The surface this binder covered on the bacterial B-glycosyltransferase was an exposed β-strand with a helix on either side, offering both backbone hydrogen bonds and hydrophobic side chains. The binder was a 64-residue minibinder. All the structures and binding changes described here were computational predictions, not experimental observations.

Target sequence: MDIIVKLEVDMTLTVAMITLNEEKNLERTLKSVQDFADEIVIVDSGSTDKTEEIAKKFGAKFVYQQWLGYGPQRNRAIELSTSDWILNIDADEEISPELANKIKAIKENSRYKVYKINFMSVCFNKK

Starting binder sequence: EKVVVLFKRDPETGELSLIILVEENGKIRKYKLPGKDALKYVDKVKSKEFPILDDIEEVDDGDV

Backbone model:
């Protein structure tokens, strides 16, 4: 007989992105995710405009890394992320309300860890 | 068409699974790629060098 045990676990989500001179787009993008982002991680390759100022206004973890290519930059942002979920977007990718609701639903549906325990097997083998 | 990459961290192993969300005309489709090396695929998805997997439907495996 298998027993299903569900444990409620609060899931967190990091928004991870890379930036270079995104002052025209970044605030709009950050506003579109702030309602569900528990952590914001930004890897910047040397912005000289207001990108850093805007990022810090939203409480983002703002980290410099010289440009090593799109892959290494995005991977760095993901590696710095500490949440159960990581949303990887570009600094000019404002999230629609519909997509935001889908992401929130995915996060909410993952709140449970499911354990399957076979009590009959444990009972028979225990001395 | 907007393509958004979402990662799920496995609570037991710490490994990342890749979930691709495609928004087209207000509709959102979800694709799950099992990925031991999900980080290797992020550039291909973003650069559009990875062929769109039109034959892969959203799969409900119950363990997302």
């Amino acid at each position: 007989m298998d027993i299903i045990v569900k444990l409620e676990v609060d899931m967190t989500l990091t928004v991870a992105m890379i930036t270079l001179n995104e002052e025209k787009n970044l605030e709009r993008t950050l506003k579109s995710v702030q309602d569900f982002a528990d952590e914001i991680v930004i890897v910047d390759s040397g912005s000289t405009d207001k990108t850093e100022e805007i990022a810090k206004k939203f409480g983002a973890k703002f980290v410099y890394q010289q440009w090593l290519g799109y892959g290494p930059q995005r991977n760095r942002a993901i590696e710095l992320s500490t949440s159960d979920w990581i949303l990887n977007i570009d600094a000019d990718e404002e999230i629609s309300p519909e997509l935001a609701n889908k992401i929130k639903a995915i996060k909410e549906n993952s709140r449970y860890k499911v354990y399957k325990i076979n009590f009959m097997s444990v009972c028979f083998n225990k001395k | 068409e907007k393509v958004v990459v979402l990662f799920k961290r496995d609570p037991e192993t710490g490994e990342l699974s890749l979930i691709i969300l495609v928004e087209e005309n207000g509709k959102i489709r979800k694709y799950k790629l099992p990925g031991k090396d999900a980080l290797k695929y992020v550039d291909k998805v973003k650069s559009k060098e990875f062929p769109i997997l039109d034959d892969i439907e959203e799969v409900d495996d119950g363990d997302v």

In the starting model, the binder's first strand paired with the target's strand, V5, F7 and R9 making backbone hydrogen bonds to target N88, I86 and D84, respectively. On one side, the binder's helix met the target helix carrying R74. On the other, its second and third strands reached the target helix carrying L99 and K102. Each variant was made from, and compared with, the parent sequence, meaning the best binder up to that point.

In terms of predicted binding, L16A with I19V made the binder inferior to the parent sequence. Both positions lay in the second strand, where L16 had grazed target I78 and I86, and I19 had rested against target W85. The variant could not be placed reliably on the target. Shortening both side chains probably cost hydrophobic packing, though their effects could not be separated.

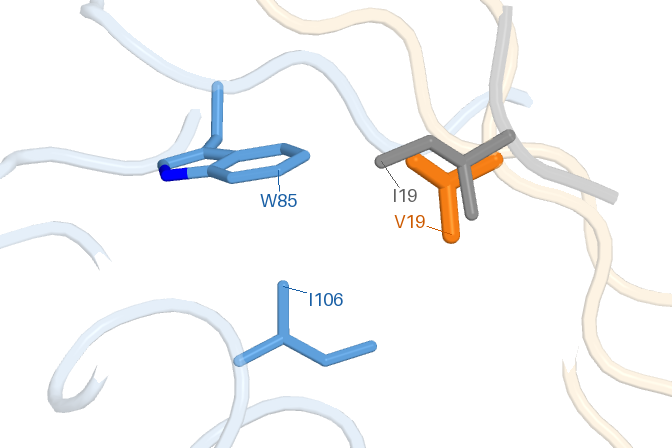
Binder I19V beside target W85 and I106, with the old side chain in gray, the new one in orange and target residues in blue. Only one of the repeated predictions is pictured each time, with dashes for its possible hydrogen bonds; some don't hold up in repeat predictions, and the text doesn't count them.

L6A with L16A was expected to weaken binding. L6, in the pairing strand, had lain against target L87, a contact that alanine would struggle to reach. No dependable complex emerged, and with L16 trimmed as well, the loss could not be assigned to L6 alone.

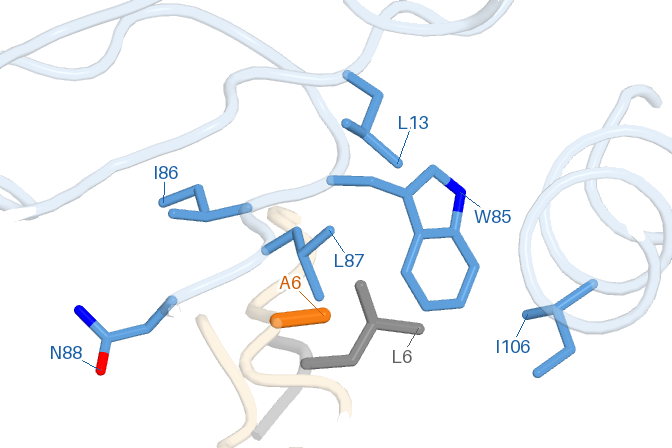
Binder L6A, overlaid on the parent's pose, near target W85, L87 and I106.

When L39S and D43L were introduced into the binder's helix, the modelled complex was weaker. L39 had touched target N75, while D43 had formed a salt bridge with target R74 and a hydrogen bond to the backbone of G71. The new arrangement was uncertain, but serine offers little packing surface and leucine can make neither polar interaction.

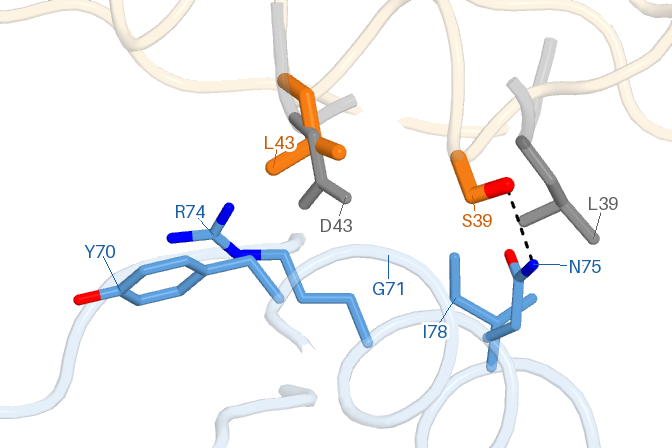
Binder L39S and D43L with target G71, R74, N75 and I78.

F7V with K46N presumably made a poorer binder than the parent sequence, going by the prediction. The ring of F7 had sat against target I78 and I86, and K46, in the helix, had lain along target R74 and paired with E93. No clear binding mode was found. Lost bulk, lost charge or both could have been responsible.

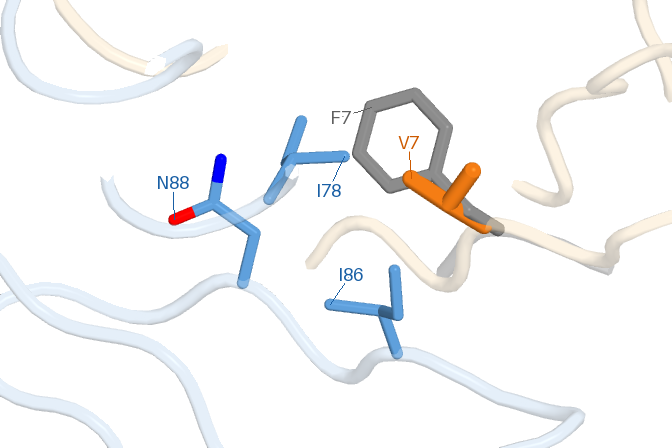
Binder F7V with target I78, I86 and N88.

L6R with L39M was expected to reduce affinity. The leucines had contacted target L87 and N75, respectively, and their replacements could not be located with confidence. Methionine is a mild substitute, so the charged arginine on a hydrophobic patch seemed the likelier cause, although neither was tested alone.

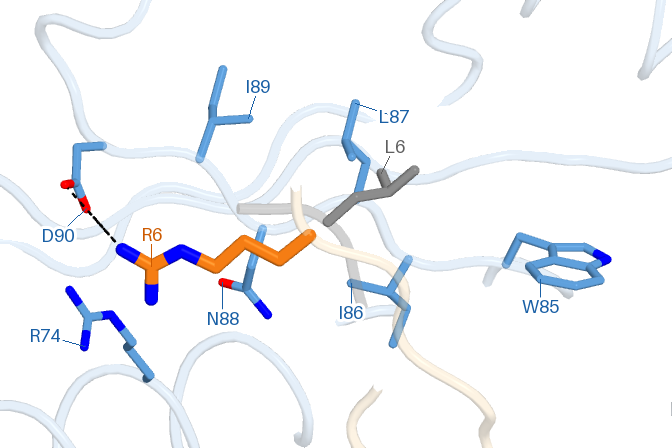
Binder L6R near target W85, L87 and I89.

With L6F and L21N in place, the computed complex was weaker. L21, in the second strand, had nestled against target L99, I103 and I106, a surface ill suited to a short amide. A ring at binder position 6 might also have crowded target L87, but the geometry was too uncertain to tell.

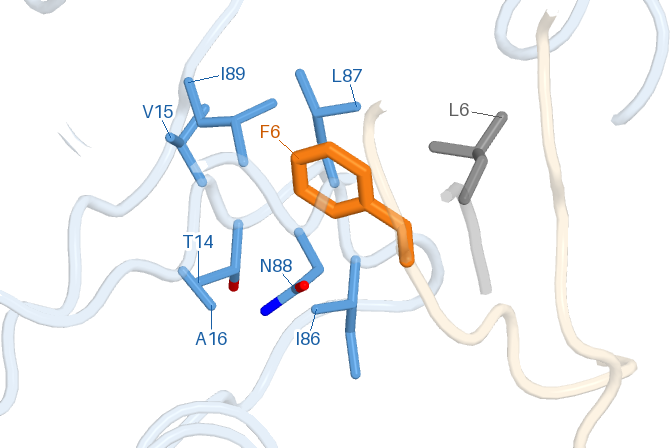
Binder L6F, superposed on the parent's pose, near target V15, L87 and I89.

L21Q alone left the binder inferior to the parent sequence in predicted binding. The variant had no well-defined position on the target. Glutamine is close to leucine in size, which suggested that the patch formed by target L99, I103 and I106 needed a nonpolar partner.

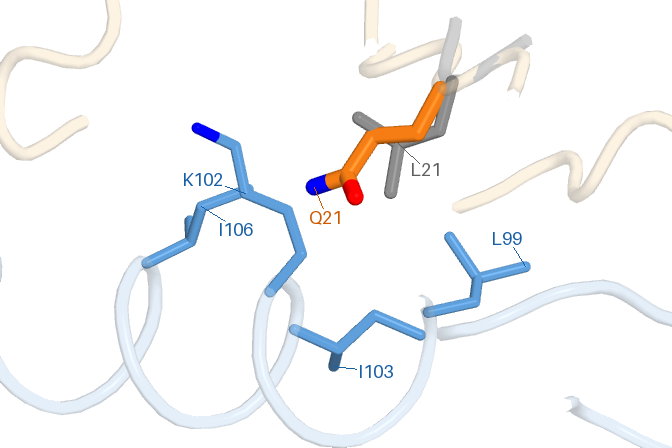
Binder L21Q, overlaid on the parent's pose, with target L99, K102, I103 and I106.

K2R with R9K was expected to weaken binding. At opposite ends of the first strand, K2 had hydrogen-bonded to the backbone of target E94, and R9 to that of S81 and S83. Lysine cannot span backbone carbonyls as readily as arginine, a plausible explanation that the unreliable model could not confirm.

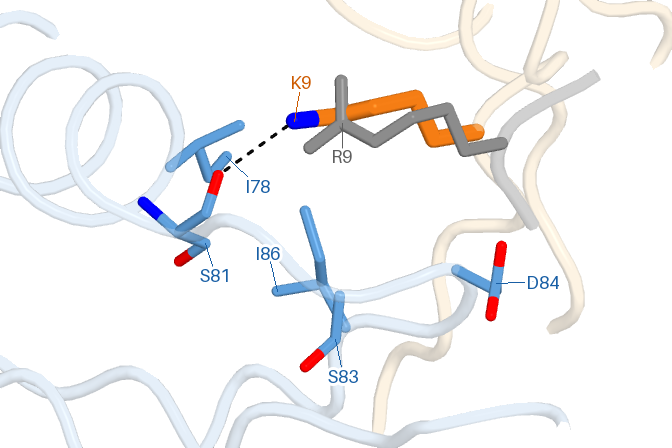
Binder R9K with target S81, S83 and D84.

When E58Q was introduced, the predicted complex was about as tight as before, and the mutation was not kept. Neither side chain at this loop position made a lasting contact with the target. Elsewhere, binder L21 lost touch with target I103, apparently at little cost.

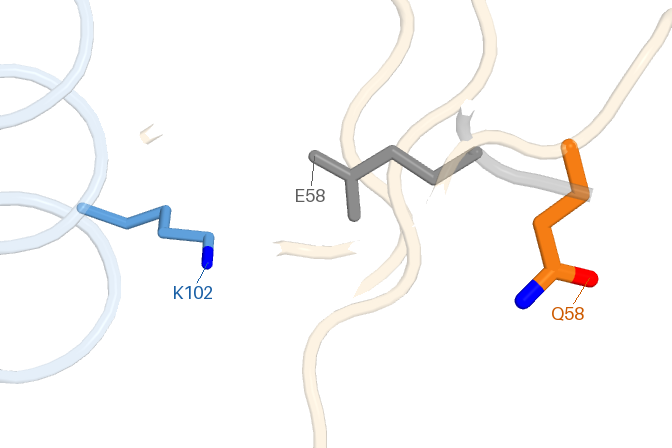
Binder E58Q with target K102.

For binding the target, L21Q with E23Q was predicted to be inferior to the parent sequence. E23, in the second strand, had hydrogen-bonded to target S96 while sitting near the like-charged E98. Any relief from neutralizing it was evidently too little to offset a polar residue at position 21, and the variant's placement remained doubtful.

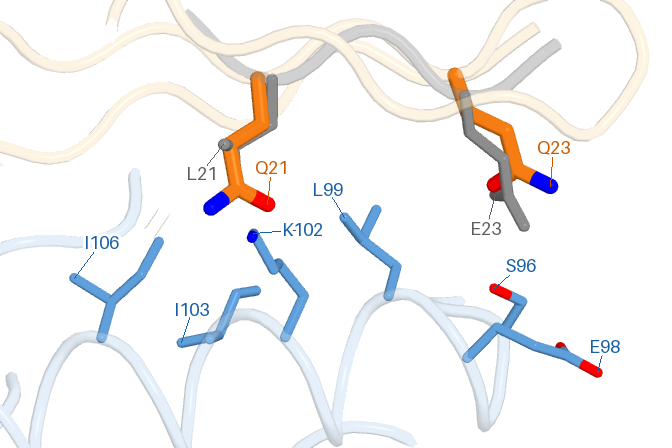
Binder L21Q and E23Q, superposed on the parent's pose, with target S96, E98, L99 and I103.

V5P with V42F was expected to improve binding, and this variant became the parent sequence. Proline kept the first strand's backbone hydrogen bond with target N88, which it could do as an acceptor despite having no amide hydrogen, and it also leaned against that residue. In the helix, V42 had only brushed target R74 and N88, whereas F42 lay against both and reached I78. Nearby, binder K46 gained a hydrogen bond to target N88 and a salt bridge with D90, although it now sat near the positive charge of R74, and binder L21 slipped off target I106. The pair probably filled spare space around N88, but neither mutation could be credited alone.

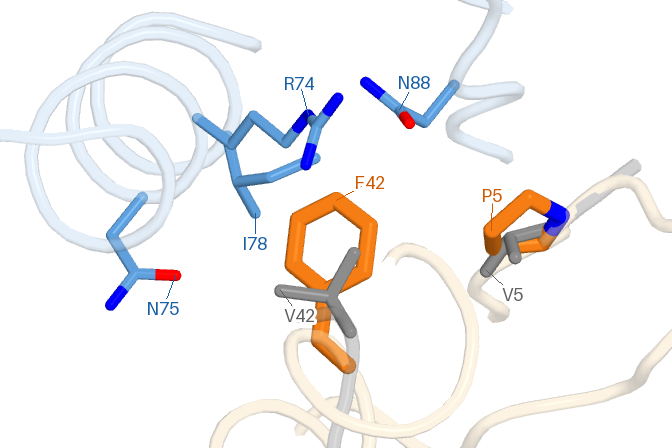
Binder V5P and V42F with target R74, N75, I78 and N88.

When D61E was introduced, the modelled complex was far weaker. D61, in a loop near the binder's C-terminus, had formed a salt bridge with target K102. Glutamate kept the charge and added just one methylene, yet no trustworthy complex resulted. The contacts did not explain so large a loss.

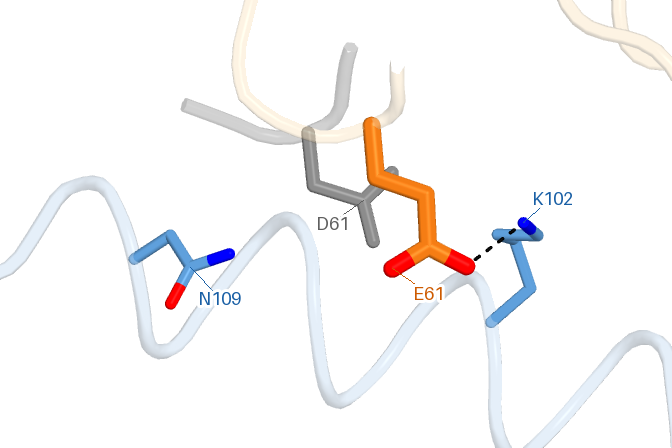
Binder D61E with target K102 and N109.

In computed binding, P5I with D61Q fell short of the parent sequence. Isoleucine retained the backbone bond to target N88 but lacked proline's packing, and glutamine gave up the salt bridge to target K102 without finding another steady partner. Binder L6 and L21 also lost contact with target W85 and I103, respectively, and binder K46 lost its hydrogen bond to N88. Either mutation could have contributed.

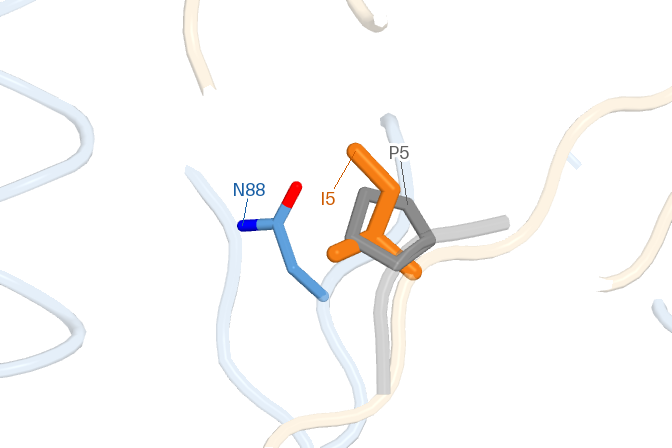
Binder P5I beside target N88.

F7L was expected to weaken binding greatly. F7 had covered target I78 and I86 from the middle of the pairing strand, and the leucine variant found no convincing fit. Together with the earlier variant carrying valine, this suggested that a smaller aliphatic group could not stand in for the broad aromatic ring.

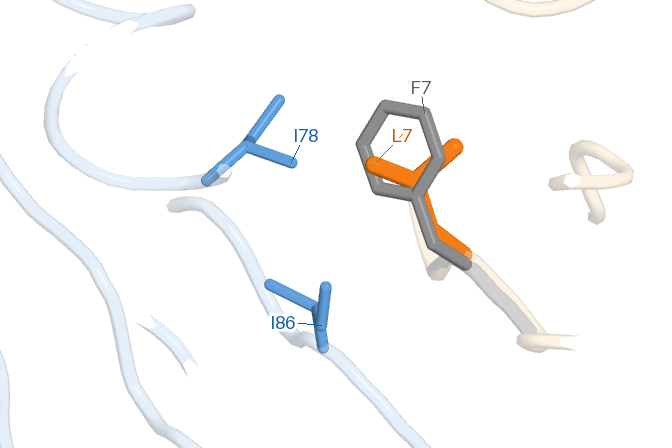
Binder F7L with target I78 and I86.

Once L16V and K30N were introduced, the predicted complex was much weaker. L16 had only skimmed target I78 and I86, as K30, in the third strand, had skimmed target I106. Such light contacts hardly accounted for the result, and the new ones could not be read reliably. Every variant that shortened L16 had fared worse, perhaps because it supported the binder's own fold, but each carried a second mutation.

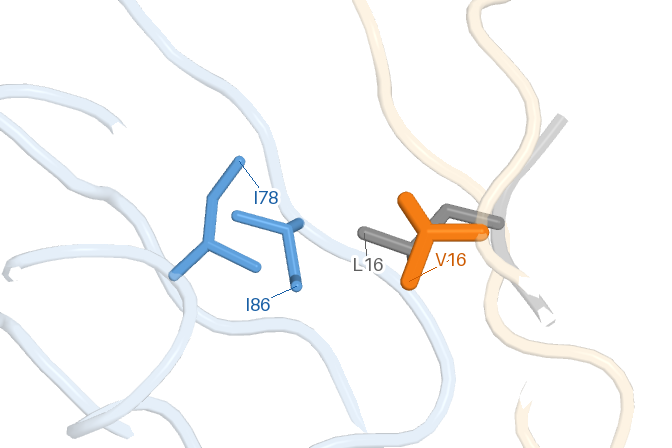
Binder L16V with target I78 and I86.

In terms of predicted binding, E23I with K46R made the binder far inferior to the parent sequence. Isoleucine could not keep the side-chain hydrogen bond from E23 to target S96, whereas arginine preserved the charge that had paired K46 with target D90 and E93. With no reliable structure, this variant by itself could not show which mutation mattered.

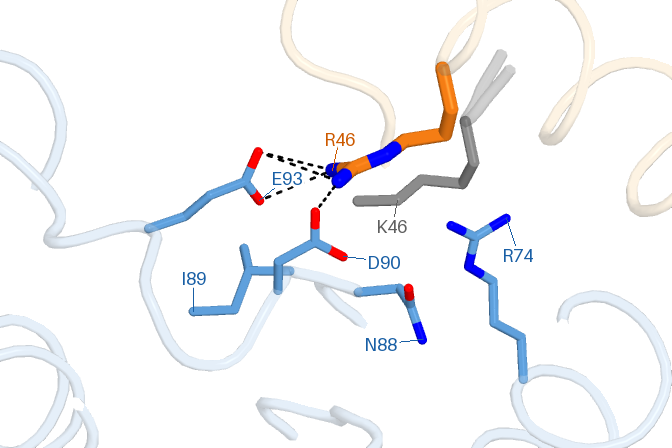
Binder K46R with target R74, N88, D90 and E93.

K46R on its own was expected to improve binding, and it was carried forward. Arginine kept lysine's salt bridges to target D90 and E93, its hydrogen bond to N88 and its packing against the like-charged R74, and it added a hydrogen bond to the N88 backbone. The wider spread of donors on the guanidinium group probably suited this polar cluster. By inference, E23I had been the damaging mutation in the preceding pair.

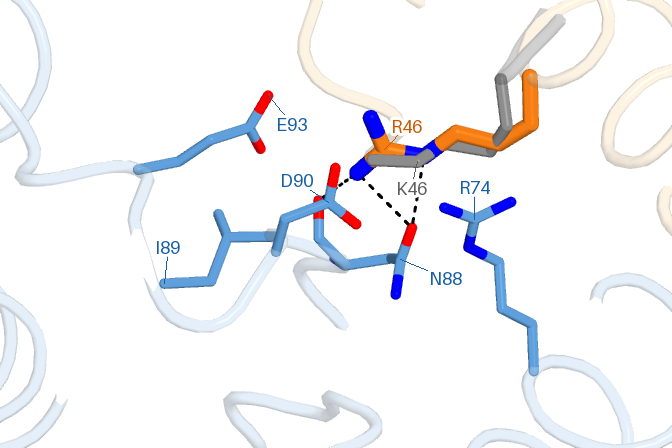
Binder K46R as a single mutation, among target R74, N88, I89, D90 and E93.

When K2R was introduced alone, the modelled affinity was essentially no different, and the parent sequence stayed. Arginine held the hydrogen bond to the backbone of target E94 but lost the packing that lysine had by then made against E93. This tolerance pointed to R9K as the likelier cause of the earlier loss, although the background had since changed.

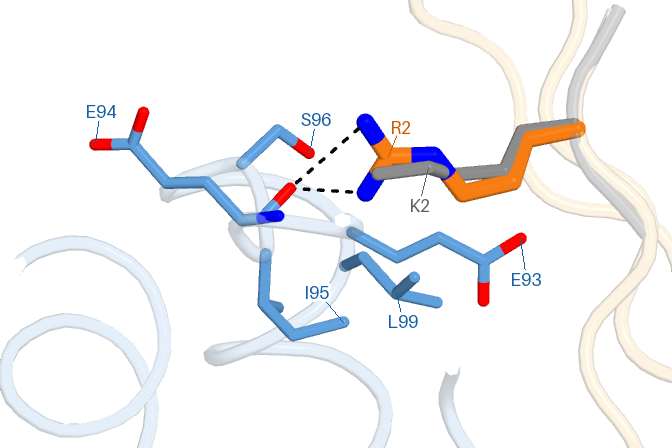
Binder K2R with target E93, E94, I95 and S96.

K30I with D61E made the binder superior to the parent sequence in predicted binding, and both mutations were kept. K30 had by now been resting against target I106, whereas I30 lay against target K102. E61 preserved the salt bridge to K102 and packed along it as well. Because D61E alone had been so costly in an earlier parent, its effect appeared to depend on context. Isoleucine may have steadied the aliphatic stem of K102 where the longer acid could meet it, but K30I was never tried alone.

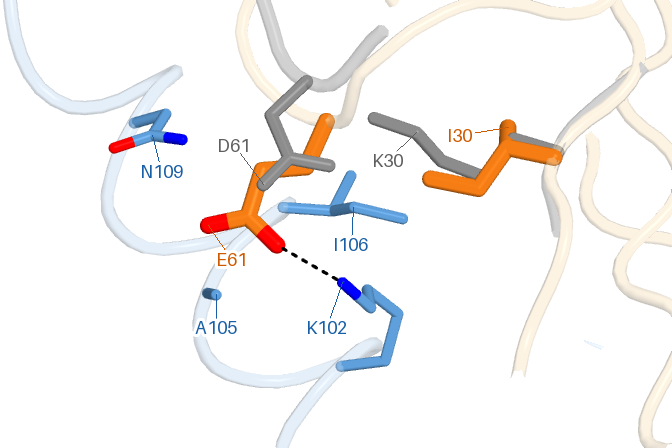
Binder K30I and D61E with target K102, A105, I106 and N109.

The best design overall therefore carried V5P, K30I, V42F, K46R and D61E. It was predicted to bind far better than the starting sequence, with a confidently modelled interface.

Final binder sequence: EKVVPLFKRDPETGELSLIILVEENGKIRIYKLPGKDALKYFDKVRSKEFPILDDIEEVDEGDV

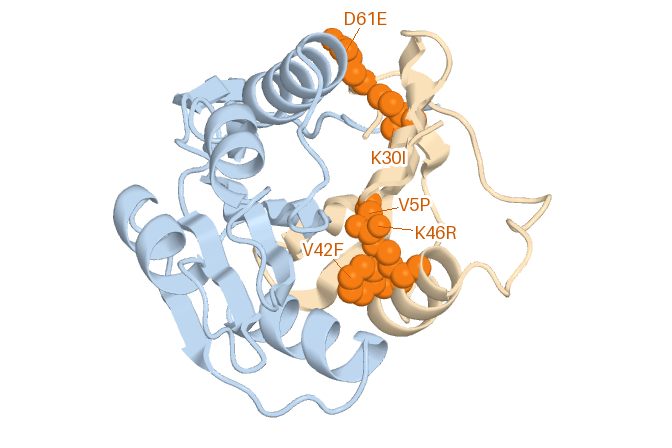
The whole final complex, with the target in pale blue, the binder in pale orange and the side chains that differ from the start as orange spheres.

What the predictions favored against this target was a strand paired with target D84, I86 and N88, supported by close packing on both sides. Along that binder strand, they favored proline at position 5, leucine at 6 against target W85 and L87, phenylalanine at 7 over target I78 and I86, and probably arginine at 9, while position 2 accepted lysine or arginine. In the binder's helix, the preferred combination was an aromatic ring at 42, against target R74, I78 and N88, and arginine at 46, reaching target D90 and E93. On the opposite side, it was a hydrophobic residue at 21 for target L99 and I103, a hydrogen-bonding side chain at 23 for target S96, and isoleucine at 30 together with glutamate at 61 around target K102.

The predictions argued against a polar residue at binder position 21, a smaller side chain at 7, glutamate at 61 without its accompanying changes, and probably a hydrophobic residue at 23. On the weaker evidence of paired mutations, they also disfavored replacing binder L6, shortening L16, or giving up L39 and D43 together.